# Side-chain changes in a nanobody designed against a HigB toxin

A phenylalanine lies on one strand of the site examined here, with a tyrosine, an isoleucine, several arginines and a short helical stretch around it. The target is a bacterial HigB family toxin from a type II toxin-antitoxin system, and the binder is a 114-residue nanobody. All structures and effects below come from a structural model and are plausible predictions, unverified by experiment.

Target sequence: MRIIAKRTIREFWESHPDAESALREWYVEVAREDWSTPAELIRRYPGSSIVGSDRAVFRIRGNNYRLVVRIFYPARTVYIRFVGTHAQYNRINAEEV

Starting nanobody: QVQLVESGGGLVQAGGSLRLSCAASGSIFDIEIMGWYRQAPGKQRELVAAIVDKDRTYYADSVKGRFTLSRDNAKNTVYLQMNSLKPEDTAVYYCNVVGTKNYWGQGTQVTVSS

Computed backbone of the complex, before any changes:
Amino acid sequence: MRIIAKRTIREFWESHPDAESALREWYVEVAREDWSTPAELIRRYPGSSIVGSDRAVFRIRGNNYRLVVRIFYPARTVYIRFVGTHAQYNRINAEEV
Amino acid sequence: QVQLVESGGGLVQAGGSLRLSCAASGSIFDIEIMGWYRQAPGKQRELVAAIVDKDRTYYADSVKGRFTLSRDNAKNTVYLQMNSLKPEDTAVYYCNVVGTKNYWGQGTQVTVSS
């Protein structure tokens, strides 16, 4: 998958150093994936959730952090929409970020 | 905030050409995807062509080599040039703009007669 943009998660782990290893690993793994459907995403990351028609929520470092993305499957592109603590995630609408 | 106005549809004979236009207004700075979908009667809506990240263009296999998607930033307009039209291209064509929200045009009818 093409990921837009690594800067968003890098800026987050610079202020949350305990997220760095998990976010780096997520980035490298997803960059090697070739998802054409939400079912393929869930098969790879069973702990993730599909939200709306084109969004997914990943668990980062267990339940500590949430990563929300929008996915355009035809172009294999992942847009990072939100990264934050579980508490910050509870205050947003994952379909609107 | 974003308003989409589609034009350029109509009736054309097979082998003919049409140029669809979609004028986008409002705040377009956060737009990630711009493109065209189509829906034939009794069928699901399908992606025809999209500009992704302002620099990558996707085409459905059924339209590759016949359709060209382009953008005029000065006029905030996206165009679909449709050449070598076939009866199976008959559908309502929808402009689509995706950013934080997903916006759709009203649709424009394209009818290709044999």

Numbering is sequential along each chain and follows no antibody scheme. All changes are in the nanobody, and each step is compared with the current lead, the best design up to that point.

## 1. Positions 52 and 55

CDR2 receives V to I at position 52 and D to G at position 55. The starting design has no reliable placement on the target, so neither old residue has assignable contacts. The modelled interface improves, and the variant becomes the current lead. The new I52 rests against target F72, while G55 makes no lasting contact. Isoleucine's extra carbon may help cover the aromatic ring, although either change could account for the gain.

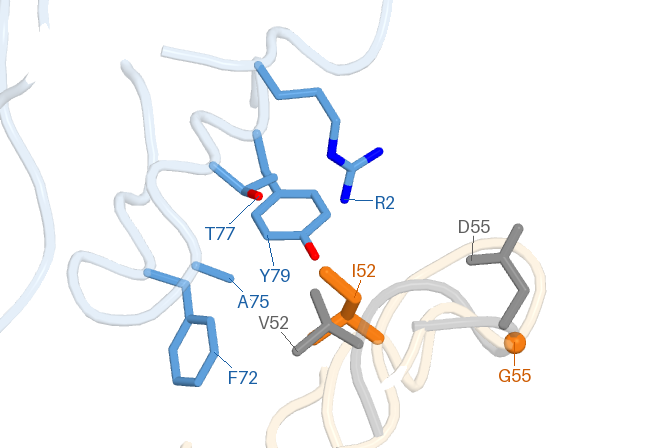
V to I at position 52 and D to G at position 55 near target F72, A75 and Y79, with old side chains gray, new ones orange and target residues blue. Here and below, any dashes link polar atoms that lie close in one sampled model; the discussion ignores those that don't recur across predictions.

## 2. Positions 58 and 99

This step combines Y to F at position 58 (CDR2) with G to P at position 99 (CDR3). The tyrosine lies against target P74, and the glycine backbone hydrogen-bonds to target R70. The predicted effect is negative, and the lead stands. The variant cannot be placed with confidence; the missing hydroxyl or proline's constraint on the loop could be responsible.

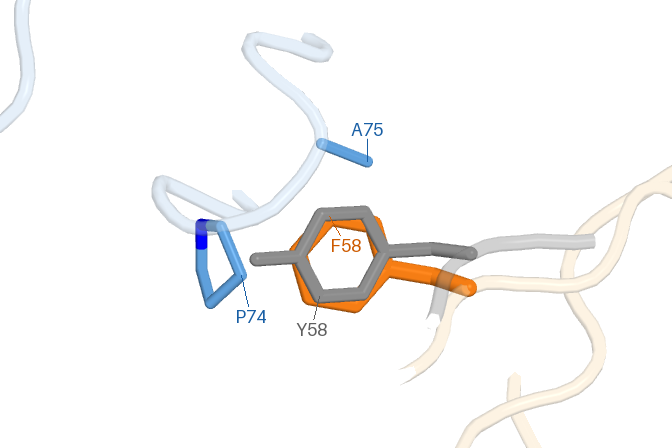
Y to F at position 58, with target P74 and A75.

## 3. Position 33

The only change is I to M at position 33, a CDR1 residue that touches target F72 and Y79. It is predicted to be strongly deleterious and is dropped. No dependable binding mode remains. Methionine is also hydrophobic, so greasiness alone evidently does not satisfy this position.

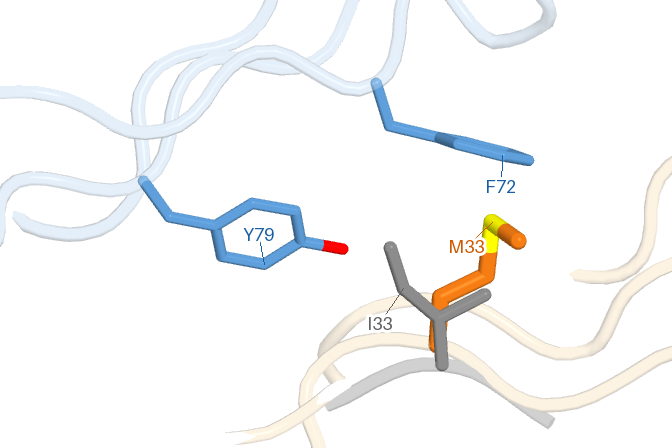
I to M at position 33, laid onto the earlier pose beside target F72 and Y79.

## 4. Positions 33 and 100

I to R at position 33 accompanies T to P at position 100 in CDR3. The isoleucine contacts target F72 and Y79, and the threonine backbone bonds to target R70. The pair is expected to enhance affinity, and both changes are carried forward.

R33 keeps the aromatic contacts, and the P100 backbone hydrogen-bonds to target R55 as well as R70. Binder D30 gains a salt bridge to target R81, though binder D53 loses its hydrogen bond to target Y79. Proline may hold the backbone ready for the arginines, but its contribution cannot be separated from that of R33.

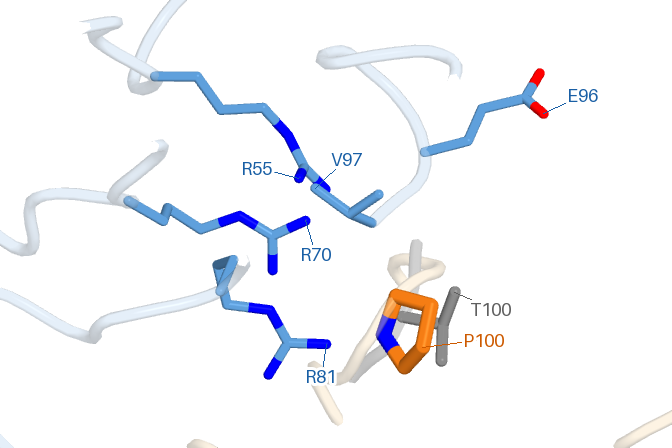
T to P at position 100, with target R55, R70 and R81.

## 5. Positions 54 and 102

The changes are K to D at position 54 (CDR2) and N to D at position 102 (CDR3), where neither old residue holds a steady contact. They are predicted to be neutral, so the lead is retained. The new aspartates form salt bridges with target R2 and R70, respectively. However, binder D30 loses target R81 and binder E32 loses target R70, so the gains may simply be offset.

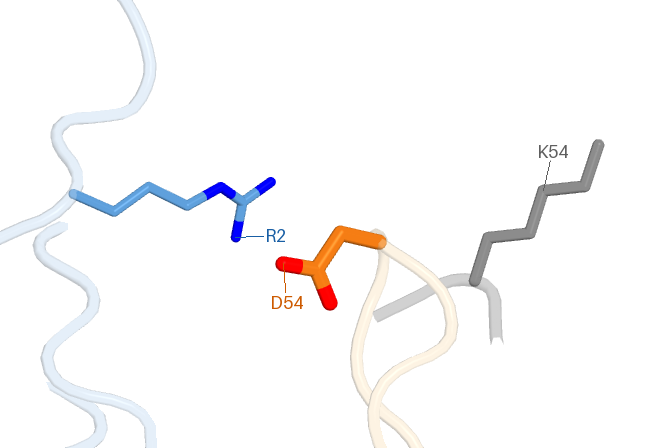
K to D at position 54 beside target R2, with the old binder laid onto the new pose.

## 6. Positions 30 and 58

D to N at position 30 (CDR1) is paired with Y to G at position 58. The aspartate bridges to target R81, and the tyrosine covers target P74 and A75. The modelled interface deteriorates sharply, and both changes are discarded. The variant has no settled position, plausibly because it gives up a charge and an aromatic ring together.

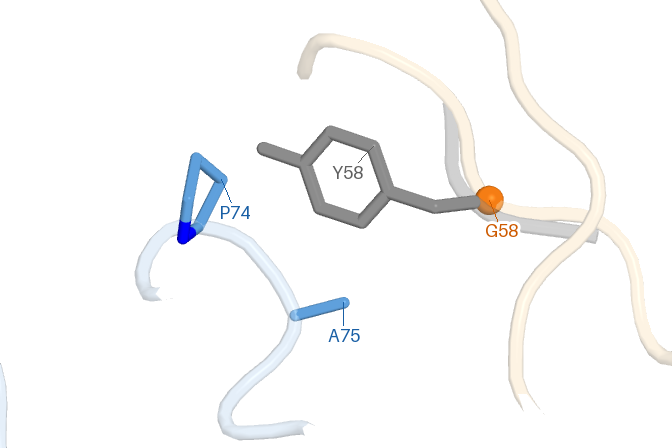
Y to G at position 58, laid onto the earlier pose near target P74 and A75.

## 7. Positions 53 and 99

Here D to W at position 53 (CDR2) comes with G to T at position 99. The aspartate pairs with target R2 and touches target I4, while the glycine backbone bonds to target R70. The predicted effect is strongly negative, leaving the lead unchanged. The model finds no convincing complex. Tryptophan cannot replace the salt bridge, although the threonine may also contribute.

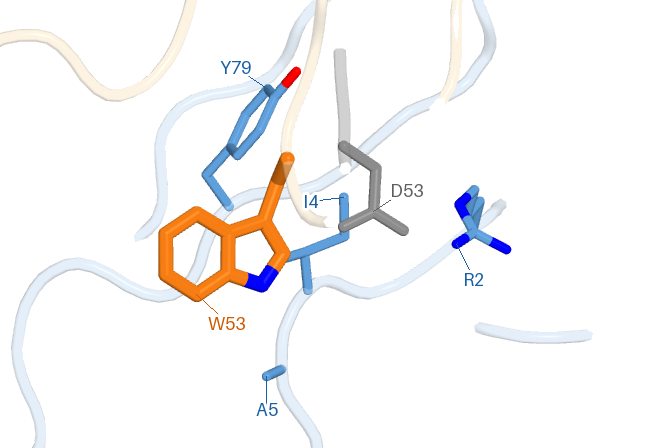
D to W at position 53, laid onto the earlier pose near target R2, I4 and Y79.

## 8. Positions 53 and 58

This variant carries D to Y at position 53 and Y to V at position 58. The old residues contact target R2 and I4, and target P74 and A75, respectively. It is expected to reduce affinity and is not kept. Y53 still touches target I4 but forms no salt bridge, and V58 meets target F72 instead of the helix. Hydrophobic contact alone appears to be poor compensation for these losses.

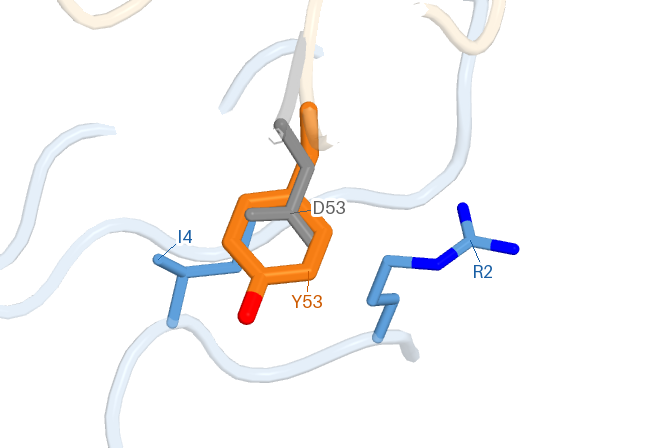
D to Y at position 53, with target R2 and I4.

## 9. Positions 29, 54, 56 and 102

The step introduces F to S at position 29 (CDR1), K to D at position 54, R to N at position 56 (CDR2) and N to D at position 102. Of the old residues, only R56 engages the target, lying against the like-charged R2. The combination is predicted to be beneficial and becomes the current lead.

S29 and N56 make no steady contact. The aspartates pair with target R2 and R70, and binder D30 and E32 lose the same partners as in step 5. Binder D53 and the E32 backbone now hydrogen-bond to target Y79, and binder Y58 reaches target F72. Since the aspartates alone are neutral, the gain depends on position 29, position 56 or both. Relief of repulsion from target R2 is the likelier explanation.

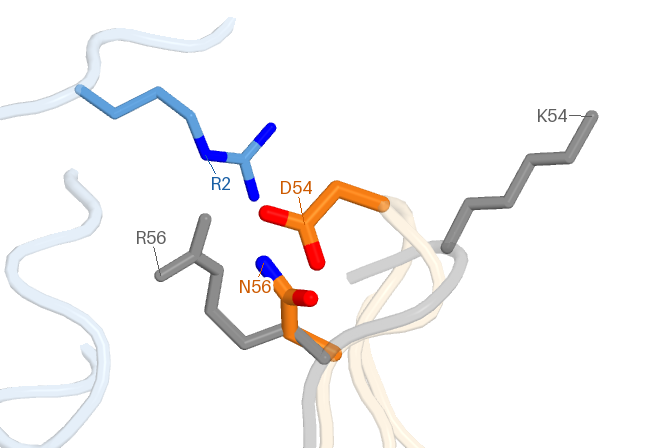
K to D at position 54 and R to N at position 56 beside target R2, with the old binder laid onto the new pose.

## 10. Positions 33 and 52

R to F at position 33 is combined with I to V at position 52. The arginine bridges to target D54 and touches target F72, despite lying near the positive target R70; the isoleucine contacts target F72 and A75. The modelled interface deteriorates markedly, and the lead stands. Both new residues touch target F72, but the links to target D54 and A75 disappear, as does the bridge from binder E32 to target R81. These losses probably outweigh new polar contacts in CDR3.

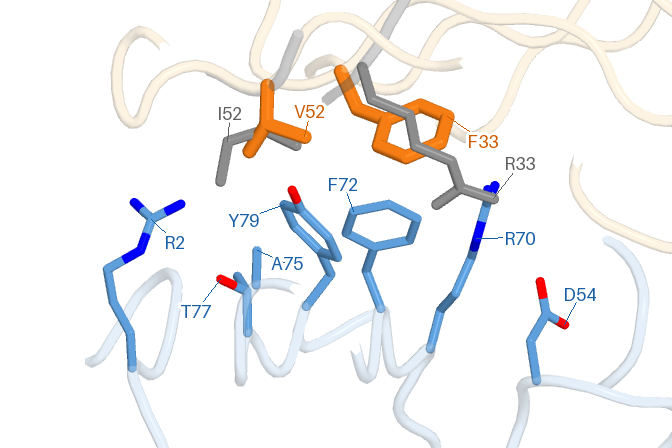
R to F at position 33 and I to V at position 52, with target D54, R70, F72 and A75.

## 11. Positions 53 and 99

The changes are D to I at position 53 and G to L at position 99. The aspartate now links target R2 and Y79, and the glycine backbone bonds to target R81. The predicted effect is negative, so neither is retained. Neither new residue holds a steady contact, although binder P100 takes over the bond to target R81. The aspartate's polar interactions go unreplaced, which is the likelier cost.

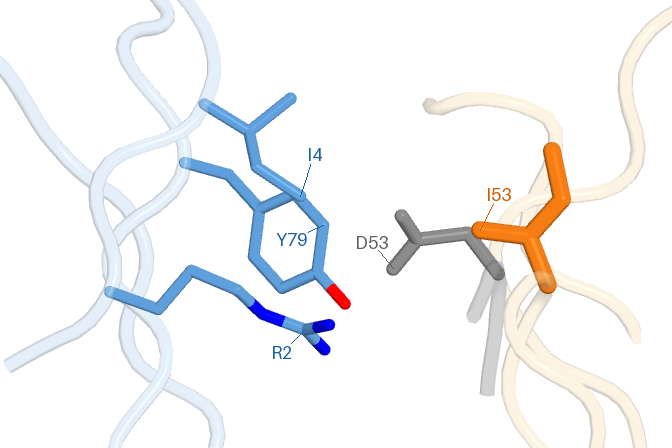
D to I at position 53, with target R2, I4 and Y79.

## 12. Positions 54, 58, 98 and 99

D to I at position 54 and Y to F at position 58 join V to Y at position 98 (CDR3) and G to S at position 99. Binder D54 pairs with target R2, and Y58 covers target F72, P74 and A75. Binder V98 grazes target R70 and R81, and the G99 backbone bonds to the latter. The set is predicted to be highly deleterious and is discarded. With no trustworthy pose, the cause cannot be assigned.

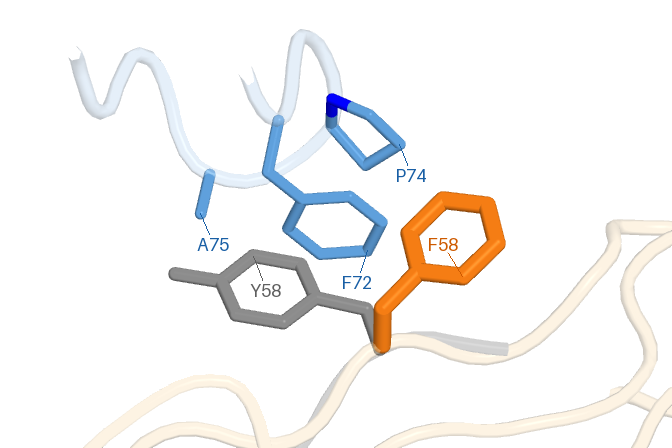
Y to F at position 58, laid onto the earlier pose near target F72, P74 and A75.

## 13. Positions 33 and 53

R to D at position 33 comes with D to Y at position 53. The arginine contacts target D54 and F72, and the aspartate contacts target R2 and Y79. The pair is expected to reduce affinity greatly and is dropped. The nanobody shifts: D33 takes over target R2 and Y79, Y53 leans on target R2, and binder E32 leaves target Y79 and R81. Moving the negative charge seems to pull the loops into a less favorable register.

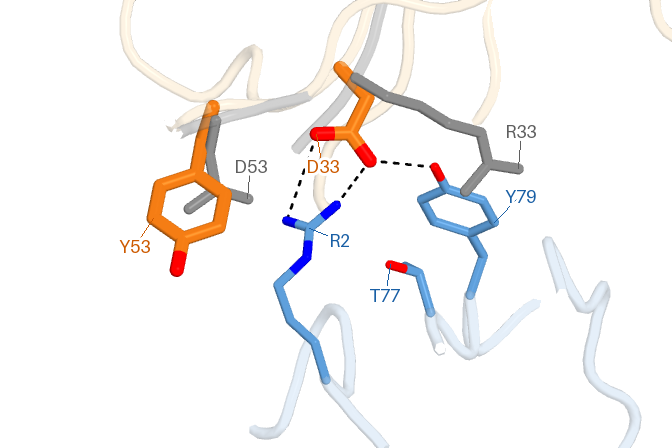
R to D at position 33 and D to Y at position 53 near target R2 and Y79, with the old binder laid onto the new pose.

## 14. Positions 33, 58, 98 and 100

This step makes R to Y at position 33, Y to R at position 58, V to P at position 98 and P to F at position 100. Binder R33 contacts target D54 and F72, and Y58 covers target F72, P74 and A75. Binder V98 brushes target R70 and R81, and P100 brushes target R81 and E96. The predicted effect is strongly negative, and the lead is unchanged. Placement becomes uncertain, perhaps because all three loops are disturbed at once.

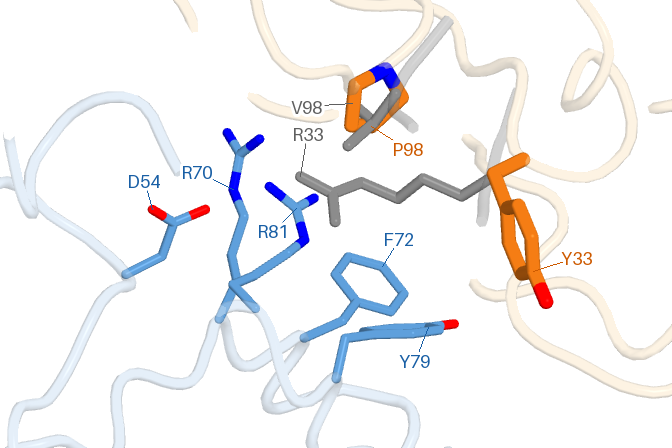
R to Y at position 33 and V to P at position 98, laid onto the earlier pose near target D54, R70, F72 and R81.

## 15. Positions 33, 52, 53 and 54

R to I at position 33 is joined by I to F at position 52, D to E at position 53 and D to E at position 54. The first two old residues share target F72 and reach target D54 and A75, respectively. Both aspartates pair with target R2, and D53 also bonds to target Y79. The modelled interface deteriorates severely, and nothing is carried forward. No reliable arrangement emerges. The lost arginine, the bulkier ring or the longer acids could each be at fault.

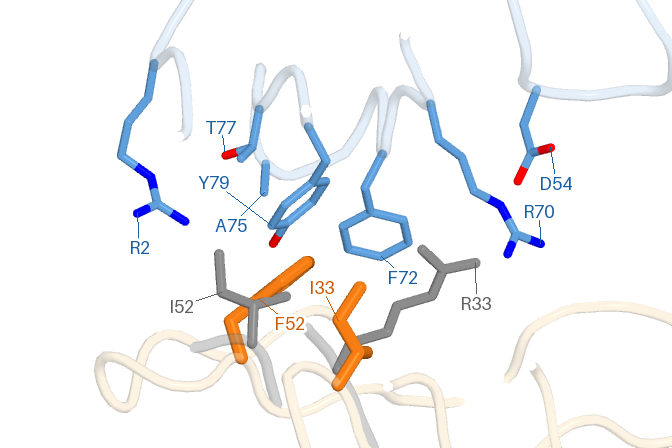
R to I at position 33 and I to F at position 52, laid onto the earlier pose near target D54, F72 and A75.

## 16. Position 99

G to M at position 99 replaces a residue whose backbone bonds to target R81. The change is predicted to be beneficial and is adopted. M99 has no steady target contact, and the binder P100 backbone bonds to target R81 instead. Binder D54 loses target R2, and the E32 backbone loses its bond to target Y79. These contacts do not explain the gain, but the result shows that glycine is not required here.

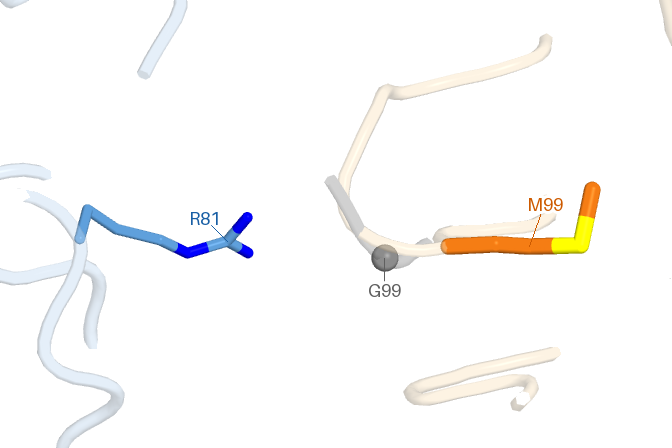
G to M at position 99, with target R81.

## 17. Positions 53 and 58

D to Q at position 53 is paired with Y to M at position 58. The aspartate links target R2 and Y79, and the tyrosine covers target F72, P74 and A75. The changes are expected to reduce affinity substantially and are not kept. The model cannot position the variant reliably, possibly because glutamine lacks the charge and methionine the flat ring.

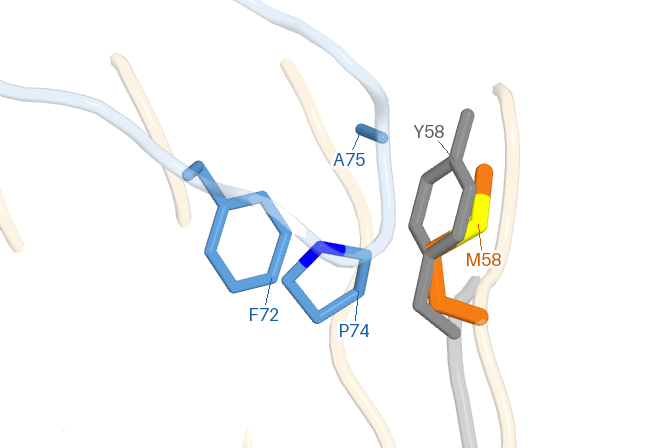
Y to M at position 58, laid onto the earlier pose near target F72, P74 and A75.

## The resulting design and what the target favors

The best design is that of step 16, which also carries the changes from steps 1, 4 and 9. Its interface is modelled with confidence and is predicted to be far better than that of the start.

Final nanobody: QVQLVESGGGLVQAGGSLRLSCAASGSISDIERMGWYRQAPGKQRELVAAIIDDGNTYYADSVKGRFTLSRDNAKNTVYLQMNSLKPEDTAVYYCNVVMPKDYWGQGTQVTVSS

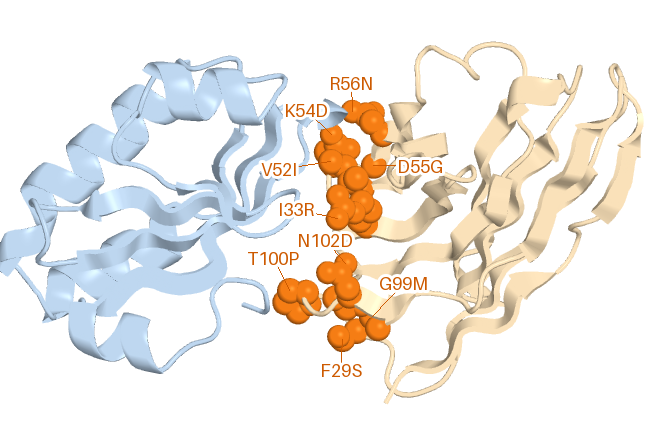
The final complex, with the target pale blue, the nanobody pale orange and side chains that differ from the start as orange spheres.

The predictions favor a snug cover for target F72, supplied by binder R33, I52, Y58 and framework L47. Isoleucine at position 52 also reaches target A75, and tyrosine at position 58 spans target P74 and A75. At position 33, arginine combines packing with a salt bridge to target D54, whereas methionine is strongly disfavored.

Around this center, the model favors acids facing the target's arginines: binder D53 with target R2 and Y79, binder E32 with target R81 and Y79, and binder D102 with target R70. Proline at position 100 presents its backbone to target R81, and methionine is preferred to glycine at position 99 for reasons that remain unclear.

The predictions argue against replacing binder R33, D53 or Y58 in this design. Every such variant fares worse, although each carries other changes too. A positive side chain beside target R2 is probably best avoided, and added salt bridges may bring no predicted benefit when existing ones are lost in exchange.